Reshaping a minibinder against an ATP-binding cassette protein

The surface this binder covers is a patchwork of loops and helices, with exposed aromatic and aliphatic side chains among polar and charged ones. It belongs to an ATP-binding cassette domain-containing protein from Oceanospirillales, and the binder is a 63-residue miniprotein with three helices.

Target sequence: MQGILQLRSISLSFGSEPIIQGLNLTVQPGEIVALMGPSGCGKSTFLSALCGLIPEQFQFSGEVLLGQQNLTQLPLAKRQVGMLFQEDLLFPHMSVKGNLAFALPQGLSRHERHHQVMVLLDEVGMTALADRDPATLSGGQKARISLLRTLLAKPQLLLLDEPFSKLDQVTRSQFRQLVWSYITRYQLPTLLVTHDSADIPGHCSQVIQLPYLGSTLC

Starting binder: MELTKEEILKLFKIMAKLDPEFAEEILKTHGSVEDYVEEFLEIFKENSANLKHLIETAIARNQ

In silico complex, binder last:
């Protein structure tokens, strides 16, 4: 079975302070599992740790598997994980369309990259921003462009950290539908971190509250 | 896990290949690639660990 995410006995702590103890979770292709909890509870750190980015003072243990591959043992660049952080992380002095084209897979010509970028921008109503420097964008516009960059990379696993928080309500609704349709279309296992229950899709299979302590399933 | 000057230089080469006007603009505004690298590190100093995923993935894809 390709594309099943398995988290086996995952634990995460900050020094001696536990955040997650013994989490076992299976995420099927196309399935969305939400993680909720108060600000600063370690939601973003948990997602980063799954990518192989464990900040100093945090300890992470357990195994991360995707299909038959043990991601825990792979370097960060080989895990084929799409990650959207709470910060937009757009590259300064490179246009919006350049930032988006940066994420596209190898083997595309410049014209193919331009076309795919412009189609996506048109679908979300942001074509007019294509030539802008990201420094001129609002925070909400930056956040949406950053999310589009993650989706264009065509990952095999999605980790989304507050992907909608900077969008106005109309744009948020439209963009959620695009993200959900992409997840469904490509059958991607997805973890969604959010503090806002309105961002949890109706077809979300599980909602996990952080901190996850006491391994109530053991 | 911090970004290195070497990583940002590799990223600059990728960005310049994708957008040649970007490279010209940097040389005009910063005078050197090294000065751009210093600005990049300063801008992202508090997010270097998070940005590392994007940069290492891009380097691996373009090597």
């Amino acid at each position: 079975m390709q594309g099943i995410l398995q988290l086996r006995s995952i634990s995460l702590s900050f020094g001696s302070e536990p955040i997650i103890q013994g989490l076992n979770l299976t995420v099927q292709p196309g399935e969305i599992v939400a993680l909720m909890g108060p600000s600063g509870c370690g939601k973003s750190t948990f997602l980063s740790a799954l990518c192989g980015l464990i900040p100093e003072q945090f300890q992470f243990s357990g195994e991360v598997l995707l299909g038959q591959q043990n991601l825990t043992q792979l370097p960060l660049a080989k895990r084929q994980v799409g990650m959207l952080f709470q910060e937009d992380l757009l590259f300064p002095h490179m246009s919006v369309k350049g930032n988006l084209a940066f994420a596209l897979p190898q083997g595309l010509s410049r014209h193919e990259r331009h076309h795919q970028v412009m189609v996506l921008l048109d679908e979300v109503g942001m074509t007019a921003l294509a030539d802008r420097d990201p420094a001129t964008l609002s925070g909400g516009q930056k956040a949406r462009i950053s999310l589009l960059r993650t989706l264009l990379a065509k990952p095999q696993l999605l980790l989304l950290d507050e992907p909608f928080s900077k969008l106005d309500q109309v744009t948020r609704s439209q963009f959620r539908q695009l993200v959900w349709s992409y997840i469904t279309r490509y059958q991607l296992p997805t973890l969604l971190v959010t503090h806002d229950s309105a961002d949890i899709p109706g077809h979300c299979s599980q909602v996990i509250q952080l901190p996850y302590l006491g391994s109530t399933l053991c | 896990m911090e970004l290195t000057k070497e990583e940002i230089l590799k990223l600059f080469k990728i960005m310049a290949k994708l957008d040649p006007e970007f490279a010209e603009e940097i040389l005009k505004t910063h005078g050197s690639v090294e000065d751009y690298v210093e600005e990049f590190l300063e801008i992202f100093k508090e997010n270097s660990a998070n940005l590392k995923h994007l940069i290492e993935t891009a380097i691996a894809r373009n090597q």

All structures and binding outcomes here are computed predictions, not measurements. Each trial makes one swap in the current lead, the best design so far.

The first trial, p.Phe22Tyr, adds a hydroxyl to a ring in binder helix 2 that rests on target His93 and Met94. Predicted binding is reduced. The tyrosine instead meets target Ser95 and Gly98, hydrogen bonding to the serine. That polar contact probably does not repay the loss of the original packing.

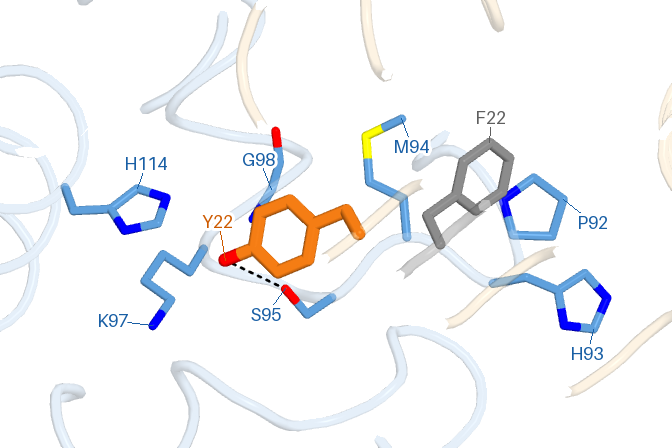
The p.Phe22Tyr site, with the old side chain gray, the new one orange, and target residues including His93, Met94 and Ser95 blue. Only one of the repeated predictions is pictured each time, with dashes for its possible hydrogen bonds; a bond that most other predictions lack is treated as absent in the text.

In binder helix 3, His53 lies against target Cys51, Leu76 and Met83 and hydrogen bonds to the Val81 backbone. With p.His53Leu, predicted binding is essentially unchanged, and the swap is not kept. Leucine retains the packing and adds target Phe85, so nonpolar contact may make up for the missing hydrogen bond.

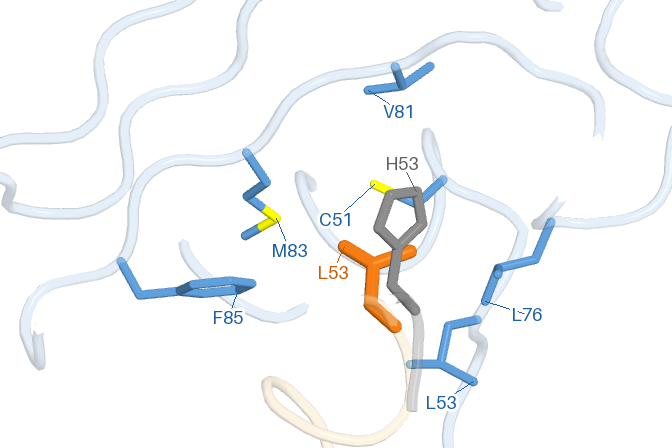
The p.His53Leu site with target Cys51, Leu76, Val81, Met83 and Phe85.

Next, p.Leu18Gln replaces a helix 1 leucine that touches target Phe102 and Arg113. The swap is predicted to be tolerated, leaving the current lead in place. Glutamine keeps only the arginine contact, while binder Met15 reaches target Phe102 and perhaps compensates.

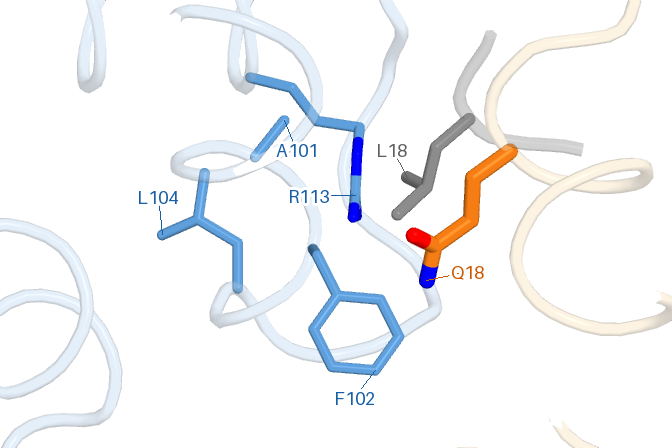
The p.Leu18Gln site beside target Phe102 and Arg113.

Binder Arg61 hydrogen bonds to the backbone of target Ala103 and Ala153 and leans on the latter. After p.Arg61Gln, predicted binding is about unchanged, and arginine stays. Glutamine only grazes the target from Ala103 to Gln106, which suggests that the arginine's hydrogen bonds contribute little overall.

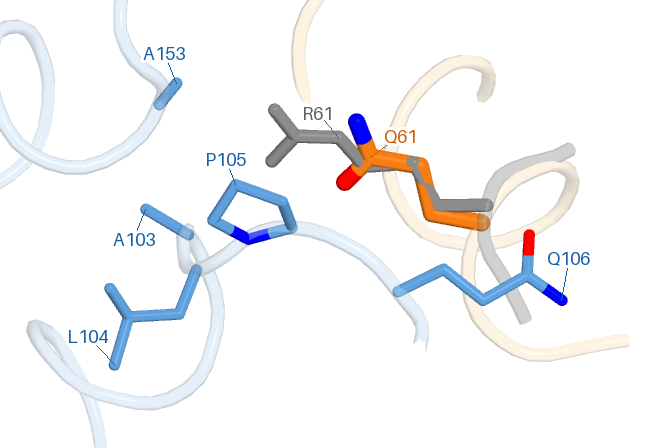
The p.Arg61Gln site with target Ala103, Pro105, Gln106 and Ala153.

The swap p.Phe44Thr removes a helix 3 ring seated on target Leu89 and Pro92. It is predicted to be severely damaging. Threonine still reaches the proline but loses the leucine. A small, polar, branched side chain probably cannot cover this hydrophobic stretch of loop as the ring does.

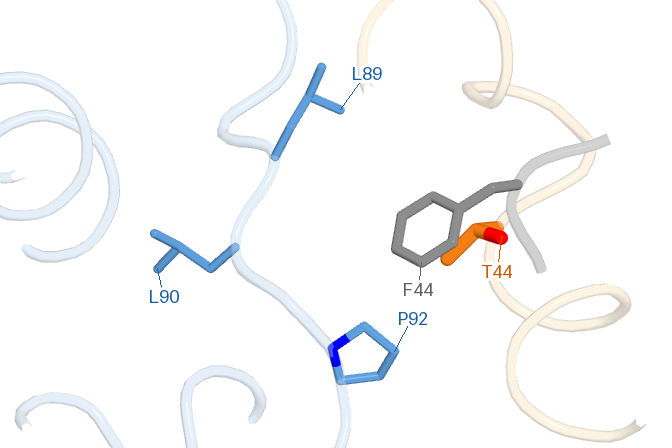
The p.Phe44Thr site facing target Leu89 and Pro92.

Returning to binder Arg61 and its bonds to target Ala103 and Ala153, the next trial makes p.Arg61Thr. Predicted binding is reduced. Threonine gives up those bonds and rests on target Pro105. Since glutamine also loses them without a predicted cost, the likelier cause is threonine's short, branched shape, which suits a helix poorly.

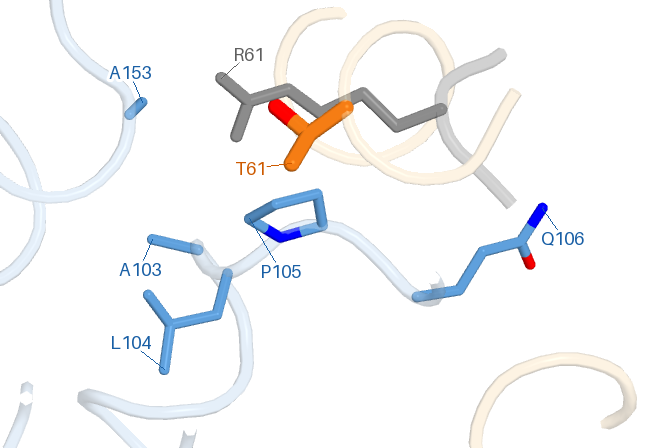
The p.Arg61Thr site with target Ala103, Pro105 and Ala153.

Binder Asn47 sits against target Glu87 and Leu89, and p.Asn47Gly deletes its side chain. This is predicted to be damaging. Glycine makes no lasting contact with the target, and its flexibility may also loosen helix 3. A new hydrogen bond from binder Asn50 to target Asp161 apparently falls short of compensating.

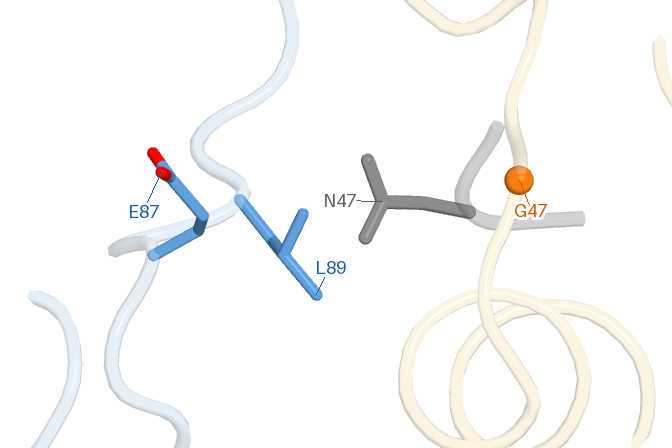
The p.Asn47Gly site beside target Glu87 and Leu89.

In helix 1, p.Met15Gln puts an amide in place of a methionine that contacts target Phe91 and Met94. Predicted binding is improved, and this design becomes the current lead. Gln15 settles against target Phe102, binder Phe12 takes up target Phe91, and binder Ile14 and Leu18 meet target Gln106. The benefit may come from this resettling of the helix more than from the amide itself.

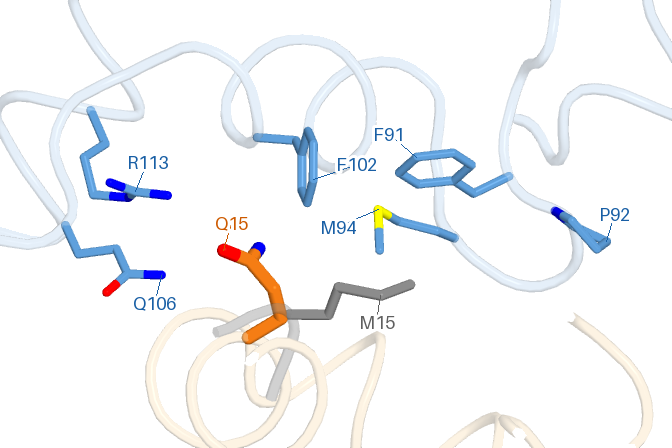
The p.Met15Gln site with target Phe91, Met94, Phe102 and Gln106.

The following trial, p.Ile26Asn, alters a helix 2 residue that now only brushes target His93. Predicted binding is sharply reduced. Asparagine brushes the same histidine, so the local contacts do not explain the result. Helix 1 reverts toward its earlier contacts, hinting that isoleucine may support the binder's own fold.

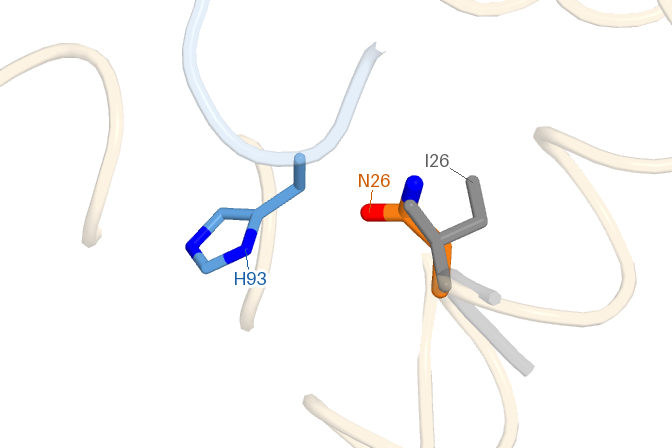
The p.Ile26Asn site near target His93.

Binder Lys52 lies along target Leu53, and p.Lys52Arg preserves its positive charge. The swap is predicted to be damaging. Arginine keeps the leucine contact, while farther away salt bridges form with target Arg110 and Arg113 and some helix 1 packing disappears. These mixed changes offer no clear cause.

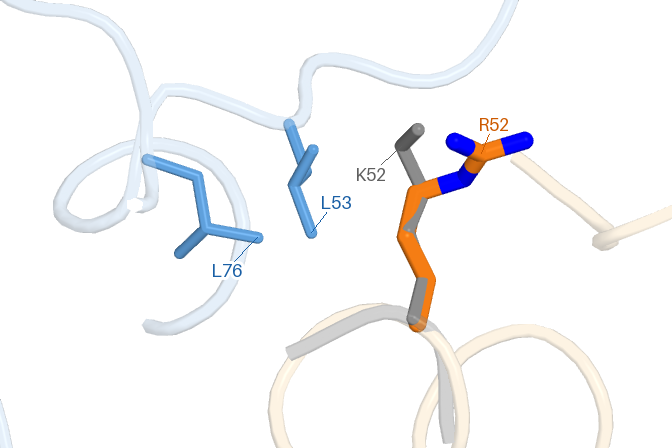
The p.Lys52Arg site with target Leu53 and Leu76.

In the current lead, binder Phe44 covers target Leu89, Phe91 and Pro92. With p.Phe44Ser, predicted binding is greatly reduced. The variant cannot be placed reliably on the target, so its contacts are unknown. Taken with the threonine result, this suggests a need for hydrophobic bulk here.

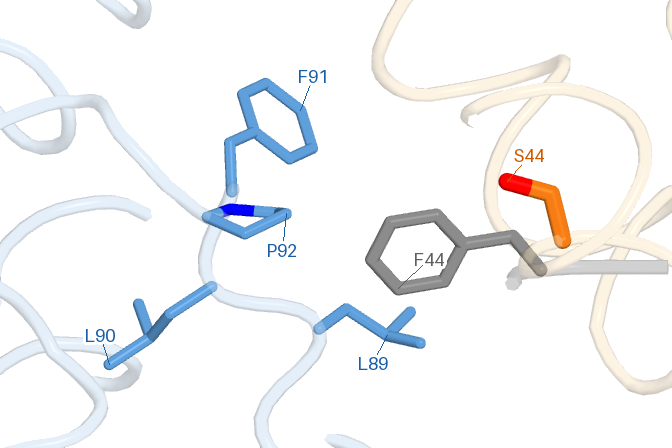
The p.Phe44Ser variant laid onto the earlier design's pose, with target Leu89, Phe91 and Pro92.

The swap p.Ile55Leu moves a branch point in a helix 3 residue that skims target Phe102. It is predicted to be advantageous and joins Gln15 in the current lead. Leucine lightly touches target Phe91 and Phe102, while binder Asn50 gains a hydrogen bond to the target Glu87 backbone and binder Leu51 meets target Leu89. Leucine favors helices more than isoleucine does and may help seat its neighbors.

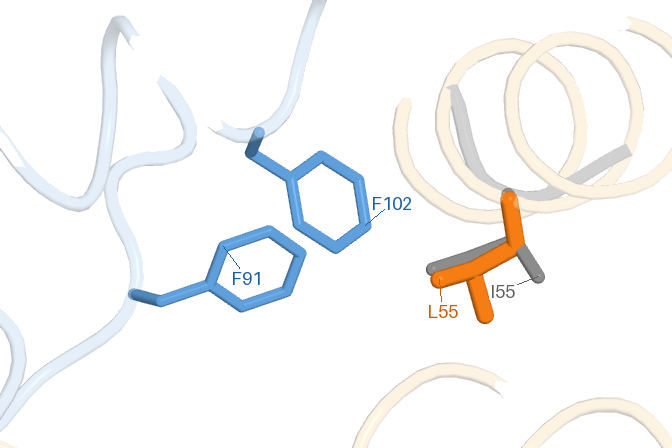
The p.Ile55Leu site near target Phe91 and Phe102.

Binder Ile14 rests on target Gln106, and p.Ile14Glu gives the position a negative charge. Predicted binding is improved, so the swap is carried forward. Glutamate has no persistent target partner, but binder Ala49 and His53 gain contacts with target Phe85 and Cys51, respectively. A charged residue may suit an exposed position, though the contacts give no direct explanation.

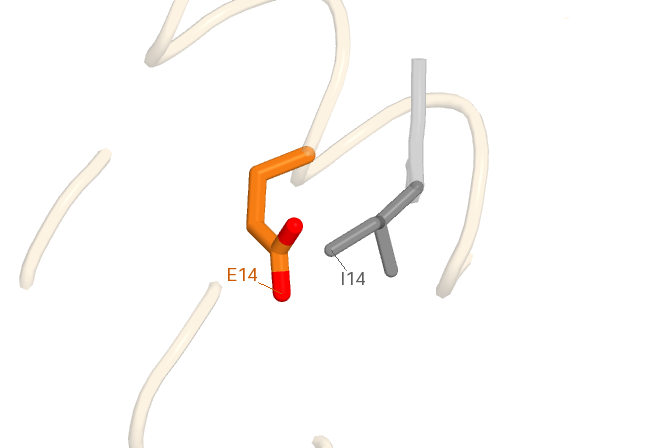
The p.Ile14Glu site, with the old binder laid onto the new pose and no target residue close enough to draw.

Binder Leu54 nestles among target Leu89, Phe91, Phe102 and Arg149. The swap p.Leu54Gln is predicted to be damaging. Glutamine hydrogen bonds to the arginine but surrenders the leucine's packing. In such a nonpolar pocket, the bond probably cannot offset lost hydrophobic contact and the cost of stripping water from an amide.

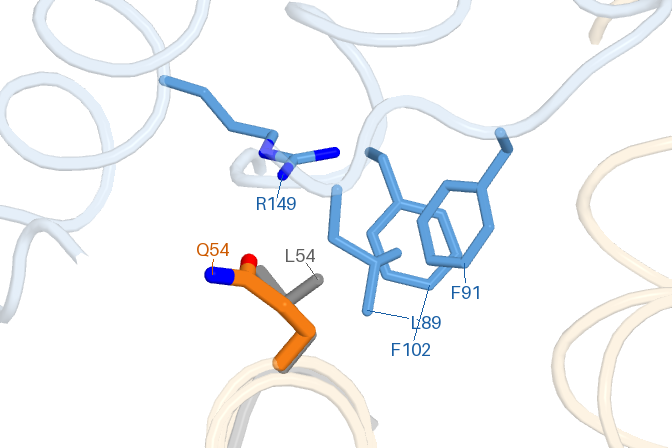
The p.Leu54Gln site among target Leu89, Phe91, Phe102 and Arg149.

Another trial at binder Lys52, still against target Leu53, makes p.Lys52Phe. Predicted binding is reduced. The ring reaches both target Leu53 and Leu76, but binder Phe44 loses target Pro92 and binder Asn50 loses its bond to target Glu87. Both replacements for this lysine are bulkier and may shift the binder at the expense of contacts elsewhere.

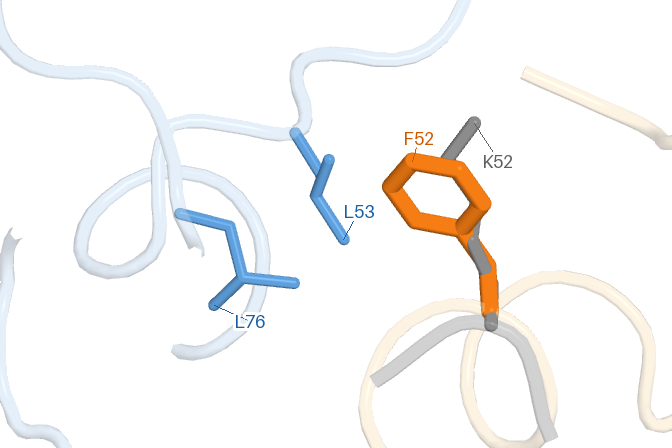
The p.Lys52Phe site with target Leu53 and Leu76.

With p.Leu51Phe, a ring replaces a binder leucine that presses on target Leu89. The change is predicted to be damaging. Although larger, phenylalanine makes only glancing contact with that residue, and binder Ala49 parts from target Phe85. The flat ring probably fits this space less well.

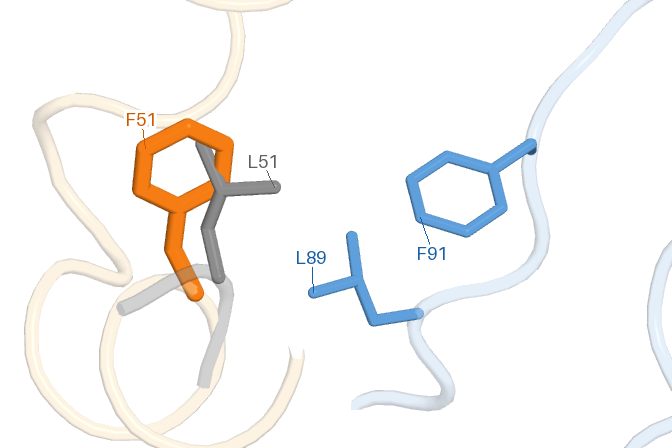
The p.Leu51Phe site beside target Leu89 and Phe91.

Near the binder's C terminus, Asn62 touches target Gln106 and hydrogen bonds to its backbone. After p.Asn62His, predicted binding is reduced. Histidine still contacts and bonds to that glutamine, though no longer through the backbone, and binder Arg61 loses target Pro105. The smaller amide may match this loop's geometry better.

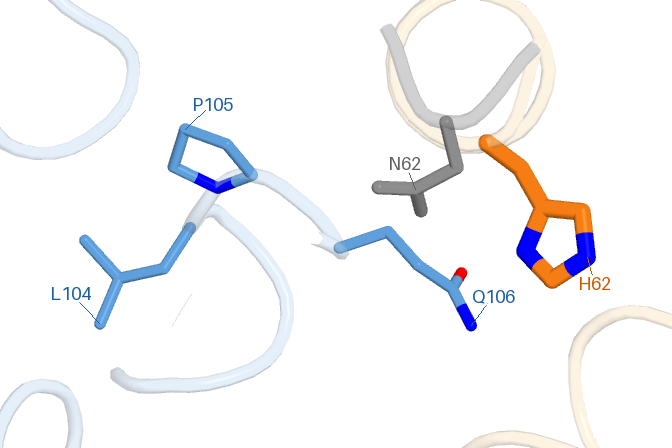
The p.Asn62His site with target Pro105 and Gln106.

Binder Ala58 sets its methyl group against target Phe102, and p.Ala58Ile enlarges it. This swap is predicted to be strongly damaging. Isoleucine adds contacts with target Ala103 and Arg149, but binder Phe12, Tyr36 and Ala49 lose their packing against target Phe91, Pro92 and Phe85, respectively. The extra bulk plausibly acts as a wedge.

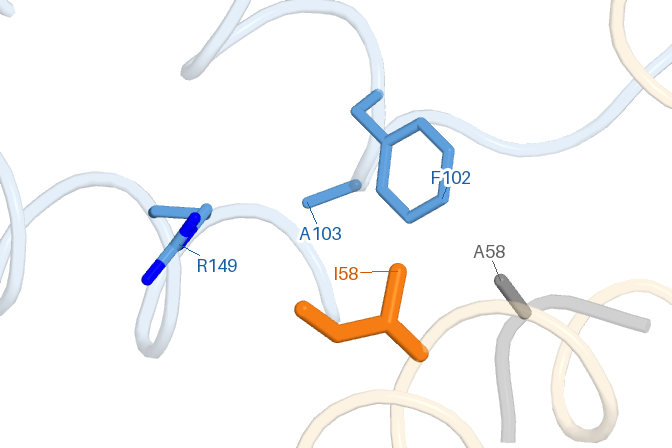
The p.Ala58Ile site with target Phe102, Ala103 and Arg149.

The best design overall combines p.Ile14Glu, p.Met15Gln and p.Ile55Leu. Its predicted binding is greatly improved over the start, and its interface is modelled with confidence.

Final binder: MELTKEEILKLFKEQAKLDPEFAEEILKTHGSVEDYVEEFLEIFKENSANLKHLLETAIARNQ

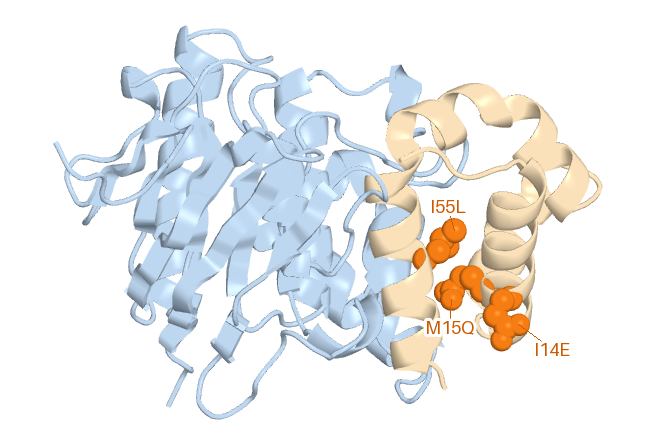
The whole final complex, with the target pale blue, the binder pale orange and side chains that differ from the start as orange spheres.

Against this target, the predictions favor a helix that lays closely fitted nonpolar side chains over target Leu89, Phe91, Pro92 and Phe102. On the binder, that means a large hydrophobic ring at 44, leucines at 51, 54 and 55, and a small residue at 58. Around this core, they favor keeping Phe22, Ile26, Asn47, Lys52 and Asn62, with polar glutamate and glutamine at 14 and 15. There is more freedom at binder positions 18 and 61, which accept glutamine, and at 53, which accepts leucine.

The predictions disfavor small polar residues at binder position 44, asparagine at 26, glycine at 47, threonine at 61, and added bulk at 51, 52 or especially 58. They also argue against trading hydrophobic packing for a hydrogen bond at 22 or 54. A new local contact is worth judging by what happens to the rest of the interface.